Mutating an antibody Fv against a bacterial helix-turn-helix regulator

The starting design was an antibody Fv that sat across several helices, and the loops joining them, of a bacterial helix-turn-helix transcriptional regulator.

Target sequence: MNLAKLRGVLAEKGITQRELAKKLGLTTKSVNAKLNGRCKISVDEAASMSKILELKEPSRIFFD

Starting design: VH: QVQLVQSGAEVKKPGASVKVSCKASGYTFTDYFIHWVRQAPGQGLEWMGYIYPKDGFTKYNEKFKGKATMTSDTSASTAYMELSSLRSDDTAVYYCARNLSEEDPALAYWGQGTTVTVSS VL: DIVMTQSPSTLSASVGDRVTITCKASQSVLDDLAWYQQKPGKAPKLLISDATSLQSGVPSRFSGSGSGTEFTLTISSLQPDDFATYFCQQYNSHPWTFGQGTKLEIK

Structure prediction before any mutation:
């Protein structure tokens, strides 16, 4: 899982962690923890993030 | 003031489908998520997924993917859940529920539940 | 999926007792935990969100504690109205999961 690339996508798209958390139905605190490796990102969450962020190749972020 | 009113009980045969409605009032329908939760007889609660009515974004618990289809009609302030290819083990009470606030995802507001009975 | 394990599954207690129900998560859920009360034939009622935040209209005899993987719901002085099933629920990770429930039986 490449968290730096995921955070880079957020920065590129101008999407805050708060906005991502809202769309995921999660707290900002939990999304911050997940994006910084303090909490795991589930497969189901990775799928939701891929959809929300319109990722072209999500496997390169979540499975590499 | 926040109120979720669900459609009435349904009795179905195996193989049929059912569509449960959840009419919302007392808040801006497009600003909050509608979750669906099931409870089989004498059992605990299972989260099925949610819809965000503002843009139609849906998330399903993988267990119910292909079984459940969640939609909404923003002009009617109503969320729907359709269950397809019903089996006897789909017999349950189905609840709709809304998150507490934009900042807190806990499920604070619940519909009264819709009993779906699937019998041969 | 994060497994939420409640203990005990059934609890018998007398009016006035201090009652504690525990909920353990198979991995950290931070503070993203809710407690619900459900009476027969009724929808669940949110008691506590964010592990410790008591909801408006919920009696102060209810309290929540814990963080990470271990959480408790405490009723400081059990009342007859507290006869119900209690569920914990995590909302840290998809899919959201509930504990199996604790049935509180009043003597």
């Amino acid at each position: 899982m490449n968290l730096a690339k995921l955070r880079g996508v957020l920065a590129e798209k101008g999407i805050t962690q708060r906005e991502l958390a809202k769309k995921l139905g999660l707290t900002t605190k939990s999304v911050n923890a997940k994006l910084n490796g303090r909490c795991k990102i589930s497969v189901d969450e990775a799928a939701s993030m891929s959809k929300i962020l319109e990722l072209k190749e999500p496997s390169r972020i979540f499975f590499d | 003031q926040v109120q979720l009113v669900q459609s009435g009980a349904e009795v179905k045969k195996p193989g049929a489908s059912v569509k449960v409605s959840c009419k919302a009032s007392g808040y801006t329908f497009t600003d909050y998520f509608i979750h669906w939760v099931r409870q089989a007889p004498g059992q605990g609660l299972e989260w099925m997924g949610y819809i965000y009515p503002k843009d139609g974004f849906t998330k399903y618990n993988e267990k119910f993917k292909g079984k459940a289809t969640m939609t909404s009609d923003t002009s009617a302030s109503t969320a729907y859940m359709e269950l397809s290819s019903l089996r006897s083990d789909d017999t349950a009470v189905y609840y709709c529920a809304r998150n507490l606030s934009e900042e807190d995802p806990a499920l604070a507001y619940w519909g009264q539940g819709t009993t779906v009975t699937v019998s041969s | 999926d994060i497994v939420m394990t409640q203990s005990p599954s059934t609890l018998s207690a007398s009016v006035g007792d201090r009652v504690t129900i525990t909920c353990k998560a198979s991995q950290s859920v931070l503070d993203d935990l809710a407690w619900y009360q459900q009476k027969p034939g009724k929808a669940p009622k949110l008691l506590i969100s964010d592990a410790t935040s008591l909801q408006s209209g919920v009696p102060s005899r209810f309290s929540g504690s814990g963080s990470g993987t271990e959480f408790t719901l405490t009723i400081s002085s059990l009342q007859p109205d507290d006869f119900a099933t209690y569920f914990c629920q995590q909302y840290n990770s998809h899919p959201w999961t509930f504990g199996q429930g604790t049935k509180l039986e009043i003597k």

Binder residues carry H: or L: for the heavy or light chain, and target residues have no prefix. Numbering runs sequentially along each chain rather than following an antibody scheme. All structures and changes in binding were computed, and none was checked by experiment.

The target loop from G25 to T27 lay in the middle of the site, against H:P105, L:Y91 and L:W96. On one side, the heavy chain covered the helix end from K22 to L24 and reached K51 and I52. On the other, the light chain met K29, S30, K34 and C39, while L:H94 spanned L24, S42 and the acidic D44 and E45. Each trial was made on the baseline, meaning the best design at that point.

1. L:D31E lengthened a CDR-L1 aspartate that formed a salt bridge with K29. The variant was predicted to bind more tightly and became the baseline. Glutamate made the same bridge, so the contacts alone did not explain the gain.

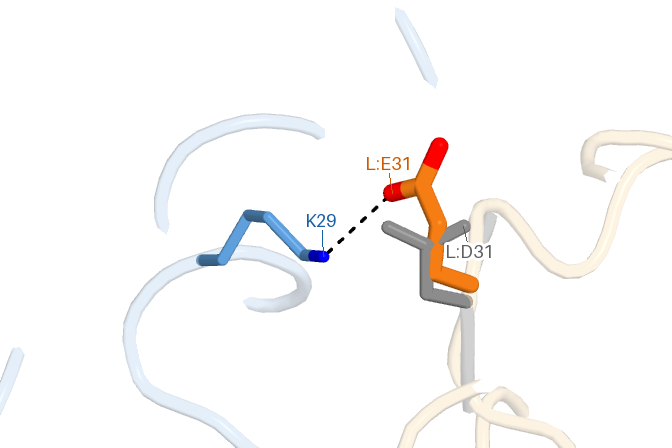
L:D31E beside K29, with the old side chain gray, the new one orange and the target blue. Each close-up shows one of several predicted models, with close polar atoms joined by dashes; the discussion ignores those that don't recur across predictions.

2. H:F33I + H:E103P + L:H94F + L:W96F replaced, respectively, a ring against K22 and K23, a salt bridge to R18, the histidine hydrogen-bonded to the L24 backbone, and a ring on G25. Predicted binding was weaker, and the set was dropped. H:I33 only grazed the target, H:P103 met A21 and T27, and both new phenylalanines lay against L26. The L24 bond from L:94 was gone, and R18 lost both H:E103 and H:E102 as partners. Those polar losses may have outweighed the new packing, though no single mutation could be blamed.

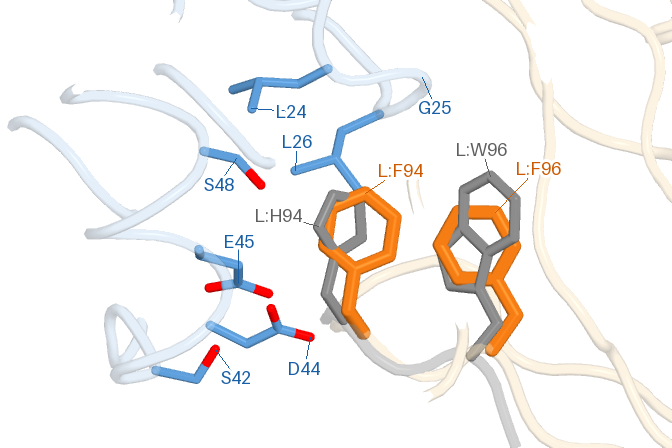
L:H94F + L:W96F near L24, G25, L26 and E45.

3. H:F57K put a lysine in place of the CDR-H2 ring resting on K23 and I52. This variant was predicted to bind far more weakly and was discarded. The lysine found no lasting partner, H:F33 came away from K22 and K23, and H:Y50 lost its bond to the K23 backbone. The ring probably steadied this whole patch, where a positive charge would sit poorly among target lysines.

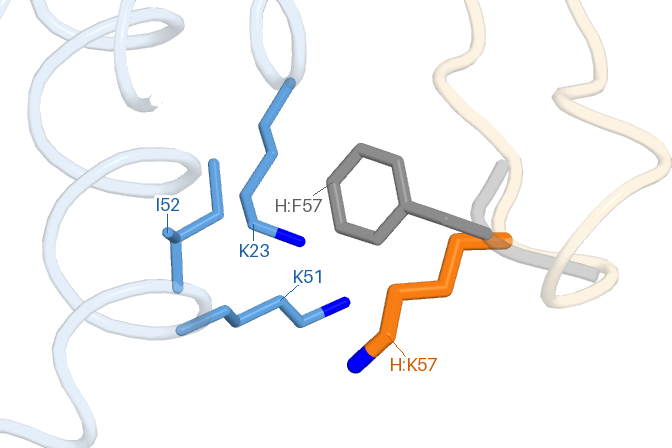
H:F57K with K23, K51 and I52.

4. H:K54E reversed the charge of a CDR-H2 lysine lying close to the likewise positive K22. The prediction was for weaker binding, so the lysine stayed. Glutamate formed no stable contact, although H:Y52 now leaned on K22. Removing an apparent repulsion had produced no salt bridge, and the contacts left the loss unexplained.

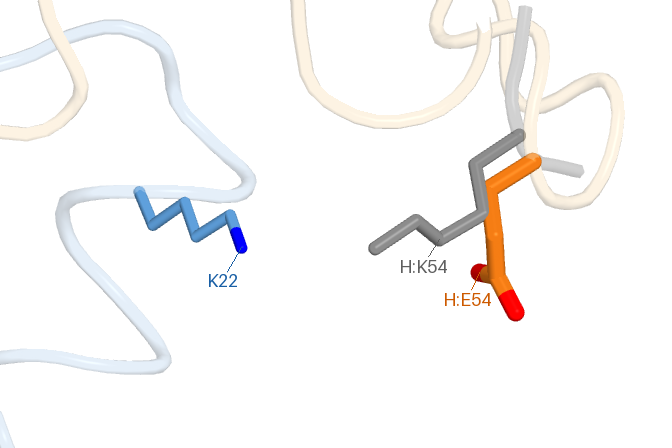
H:K54E beside K22.

5. L:L30F enlarged a CDR-L1 leucine nestled against S30 and C39. Binding was predicted to be far weaker, and leucine was retained. The complex could not be modelled reliably, leaving no new contacts to read. A rigid ring may have been too bulky for this spot.

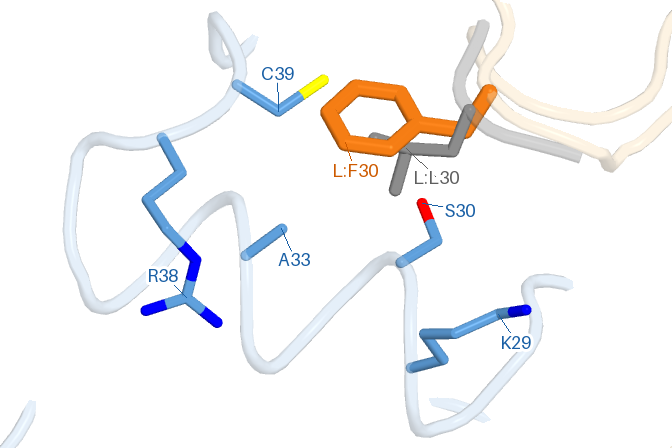
L:L30F near S30, A33, R38 and C39.

6. H:S101T + H:E102T + L:E31D + L:H94N changed a serine with no regular partner, the glutamate bridging R18 and K22, the glutamate paired with K29, and the histidine on L24. The combination was predicted to bind more weakly and was not kept. Neither threonine engaged the target, and L:D31 held K29 while L:D50 let it go. L:N94 preserved the main-chain bonds to S42 and E45 but lost L24. Poorer charge pairing, the missing L24 contact and the reversal of trial 1 could each have contributed.

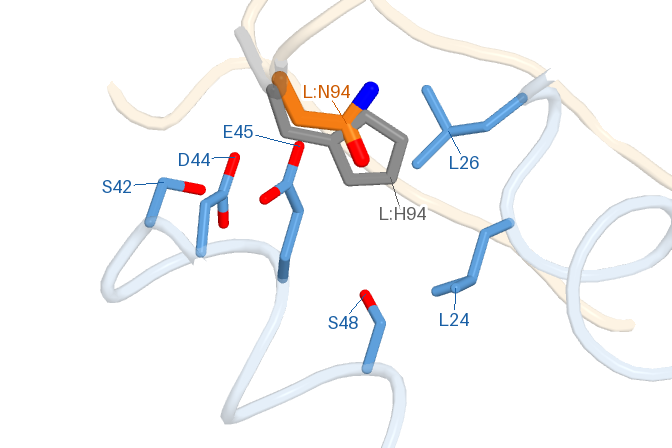
L:H94N among L24, S42, D44 and E45.

7. H:F33T + H:Y50F + H:F57E + L:L30G altered the rings covering K22, K23 and I52, the tyrosine hydrogen-bonded to the K23 and L24 backbone, and the leucine on S30 and C39. Much weaker binding was predicted, and the baseline stood. No dependable arrangement of the complex emerged. Stripping away so much nonpolar surface along with the tyrosine hydroxyl plausibly left too little to seat the Fv.

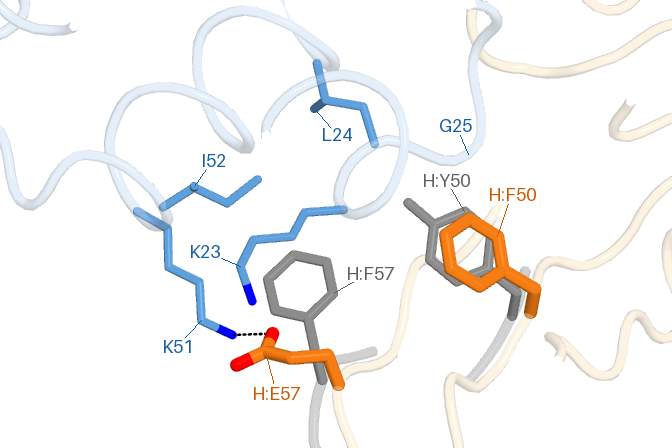
H:Y50F + H:F57E with K23, L24, K51 and I52.

8. H:F33H exchanged the CDR-H1 phenylalanine lying on K22 and K23 for a smaller, polar ring. The variant was predicted to bind more tightly and was carried forward. Histidine formed a hydrogen bond to the K22 backbone. Carbonyls near the end of a helix often lack partners, which probably suited a flat side chain able to donate a hydrogen bond.

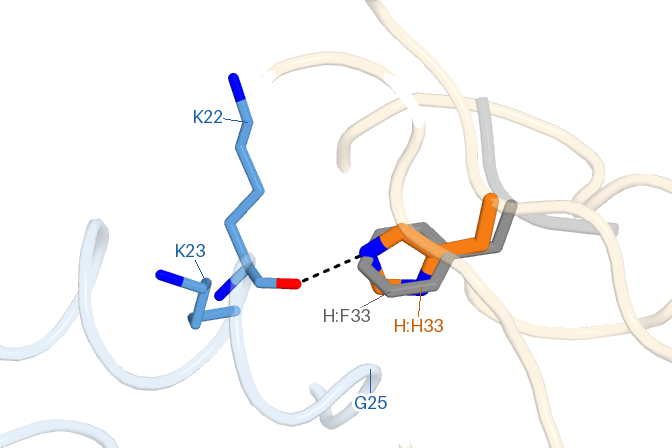
H:F33H with K22, K23 and G25.

9. H:T58I replaced a CDR-H2 threonine whose main chain was hydrogen-bonded to K51. Predicted binding was essentially unchanged, and threonine remained. Isoleucine had no persistent contact, suggesting that the K51 bond was worth little.

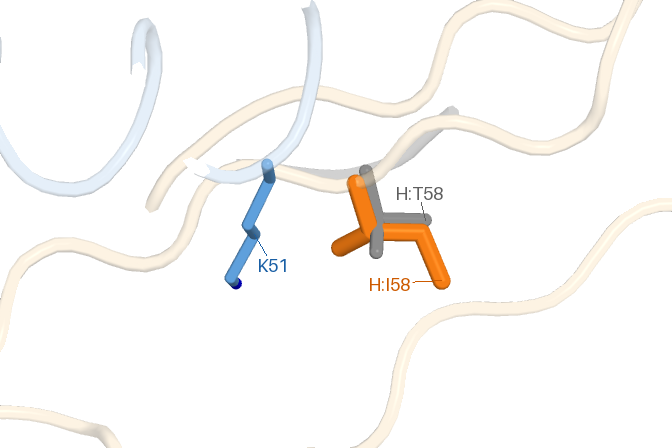
H:T58I beside K51.

10. H:T58S + L:D50T + L:S93D + L:H94R changed that same threonine, an aspartate paired with K29, a serine brushing L26, K34 and E45, and the histidine between L24 and the acidic patch. The design was predicted to bind far more weakly and was set aside. H:S58 and L:T50 were disengaged, while L:D93 bonded to S42 but brought its negative charge near E45. L:R94 left L24 for D44 and S48, and H:K59 lost its hydrogen bonds to those same residues. H:F57 also slipped off K51. The arginine's new salt bridge may thus have come at a neighbour's expense, although its effect was not isolated.

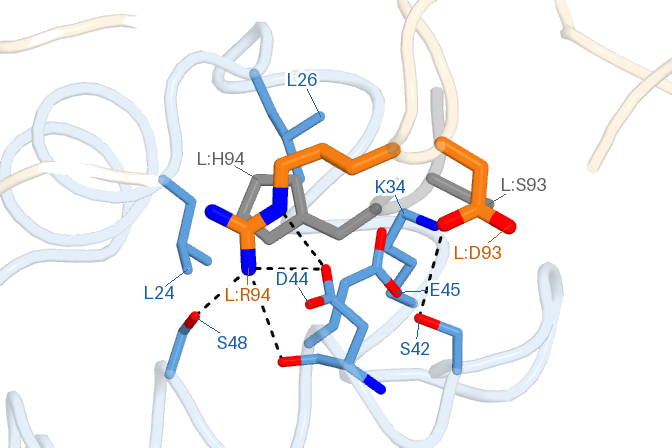
L:H94R + L:S93D near L24, S42, D44, E45 and S48.

11. L:W96L shrank a CDR-L3 tryptophan that by now only skimmed G25 and L26. The variant was predicted to bind about as tightly as the baseline and was not adopted. Leucine made no consistent contact, so the large ring had apparently contributed little.

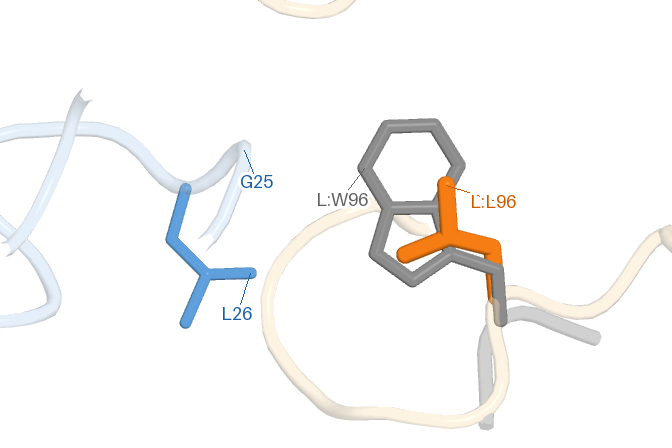
L:W96L with G25 and L26.

12. H:E103D + L:D32L + L:S93K + L:H94Y changed the glutamate paired with R18, an aspartate lightly touching T27, K29 and S30, the serine near K34 and E45, and the histidine bonded to L24. Predicted binding fell sharply, and none of these mutations was kept. With no trustworthy model of the complex, the cause remained open. Crowding by tyrosine at the histidine's closely surrounded site was one possibility.

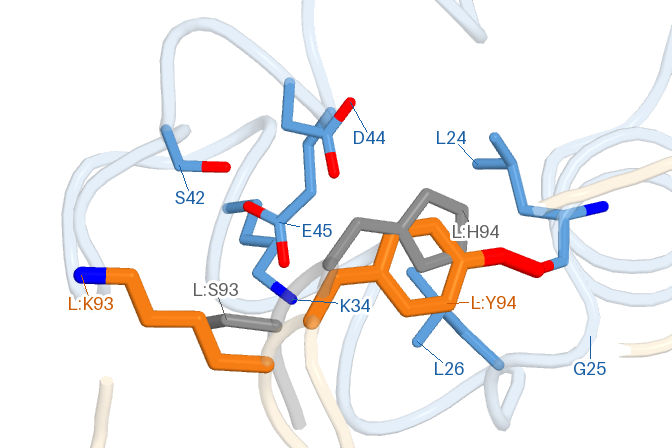
L:H94Y + L:S93K near L24, K34, D44 and E45.

13. H:Y52W + H:N99H + H:E103D + L:W96F replaced a tyrosine against K22 and K23, an asparagine without a settled contact, the glutamate paired with R18, and the tryptophan skimming G25 and L26. This design was predicted to bind more tightly and became the baseline. H:W52 covered the same lysines, H:H99 just reached K22, and L:F96 settled against L26. H:D103 traded R18 for hydrogen bonds to T28, including its backbone. K22 gained a bond to the H:D31 main chain and lost its salt bridge with H:E102. Aspartate suits the exposed amides at the start of a helix, and tryptophan offers lysines a broad face, so either may have helped. The credit belonged to the set, however, and both H:E103D and L:W96F had also appeared in losing combinations.

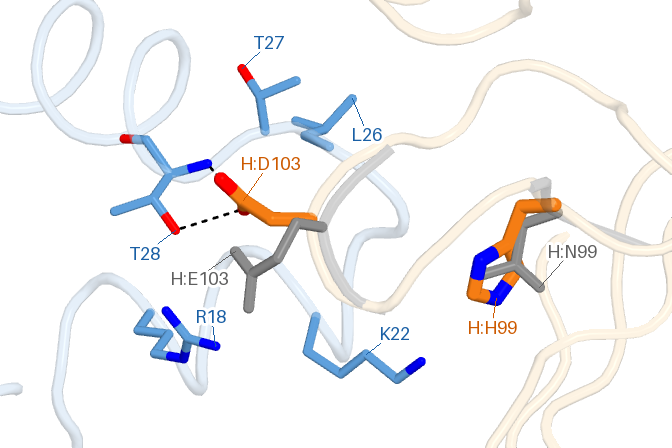
H:E103D + H:N99H with R18, K22 and T28.

14. L:E31A removed the CDR-L1 carboxylate paired with K29. Predicted binding hardly moved, and glutamate stayed. Alanine made only glancing contact with K29. The bridge seemed dispensable here, perhaps because L:D50 also served that lysine. The gain in trial 1 might therefore have owed more to removing aspartate than to improving the bridge.

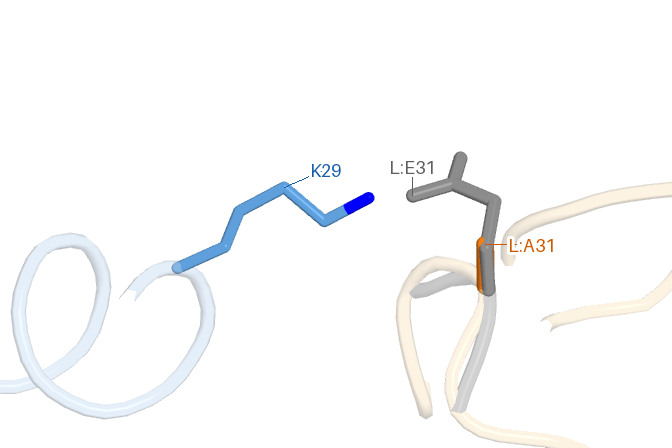
L:E31A beside K29.

15. H:E102D shortened the CDR-H3 glutamate that paired with R18 and lay along K22. The variant was predicted to bind about equally well, leaving the baseline in place. Aspartate formed salt bridges with both R18 and K22, suggesting that either acid suited this basic patch and that an added bridge need not bring a net gain.

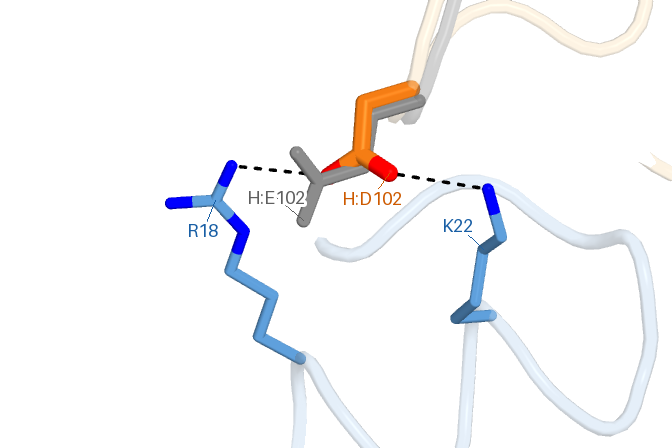
H:E102D with R18 and K22.

The best design overall came from trial 13 and carried H:F33H + H:Y52W + H:N99H + H:E103D + L:D31E + L:W96F. It was predicted to bind far more tightly than the starting Fv, and its interface was modelled with confidence.

Final design: VH: QVQLVQSGAEVKKPGASVKVSCKASGYTFTDYHIHWVRQAPGQGLEWMGYIWPKDGFTKYNEKFKGKATMTSDTSASTAYMELSSLRSDDTAVYYCARHLSEDDPALAYWGQGTTVTVSS VL: DIVMTQSPSTLSASVGDRVTITCKASQSVLEDLAWYQQKPGKAPKLLISDATSLQSGVPSRFSGSGSGTEFTLTISSLQPDDFATYFCQQYNSHPFTFGQGTKLEIK

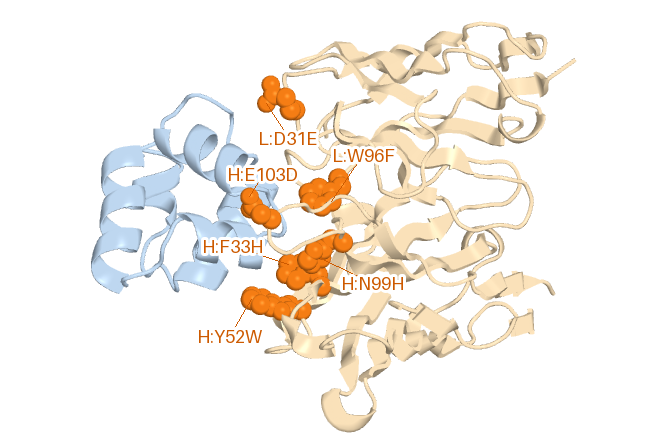
The final complex, with the target pale blue, the binder pale orange and side chains that differ from the start as orange spheres.

Against this target, the predictions favored hydrogen bonds to the exposed backbone from K22 to L24, supplied by H:H33, H:Y50 and L:H94, with aromatic rings at H:52 and H:57 covering the nearby lysines and I52. Single mutations gave the clearest support for histidine at H:33, phenylalanine at H:57 and leucine at L:30. Every design that replaced L:H94 fared worse, though always with other mutations present. The favored design also placed H:P105, L:Y91 and L:F96 against the central loop, aspartate at H:103 by T28, lysine at H:59 by D44, and acids facing R18 and K29. There was some latitude at H:58, H:102, L:31 and L:96. The predictions argued against a charge at H:57, a bulky ring at L:30, and charge reversal at H:54 based on proximity alone.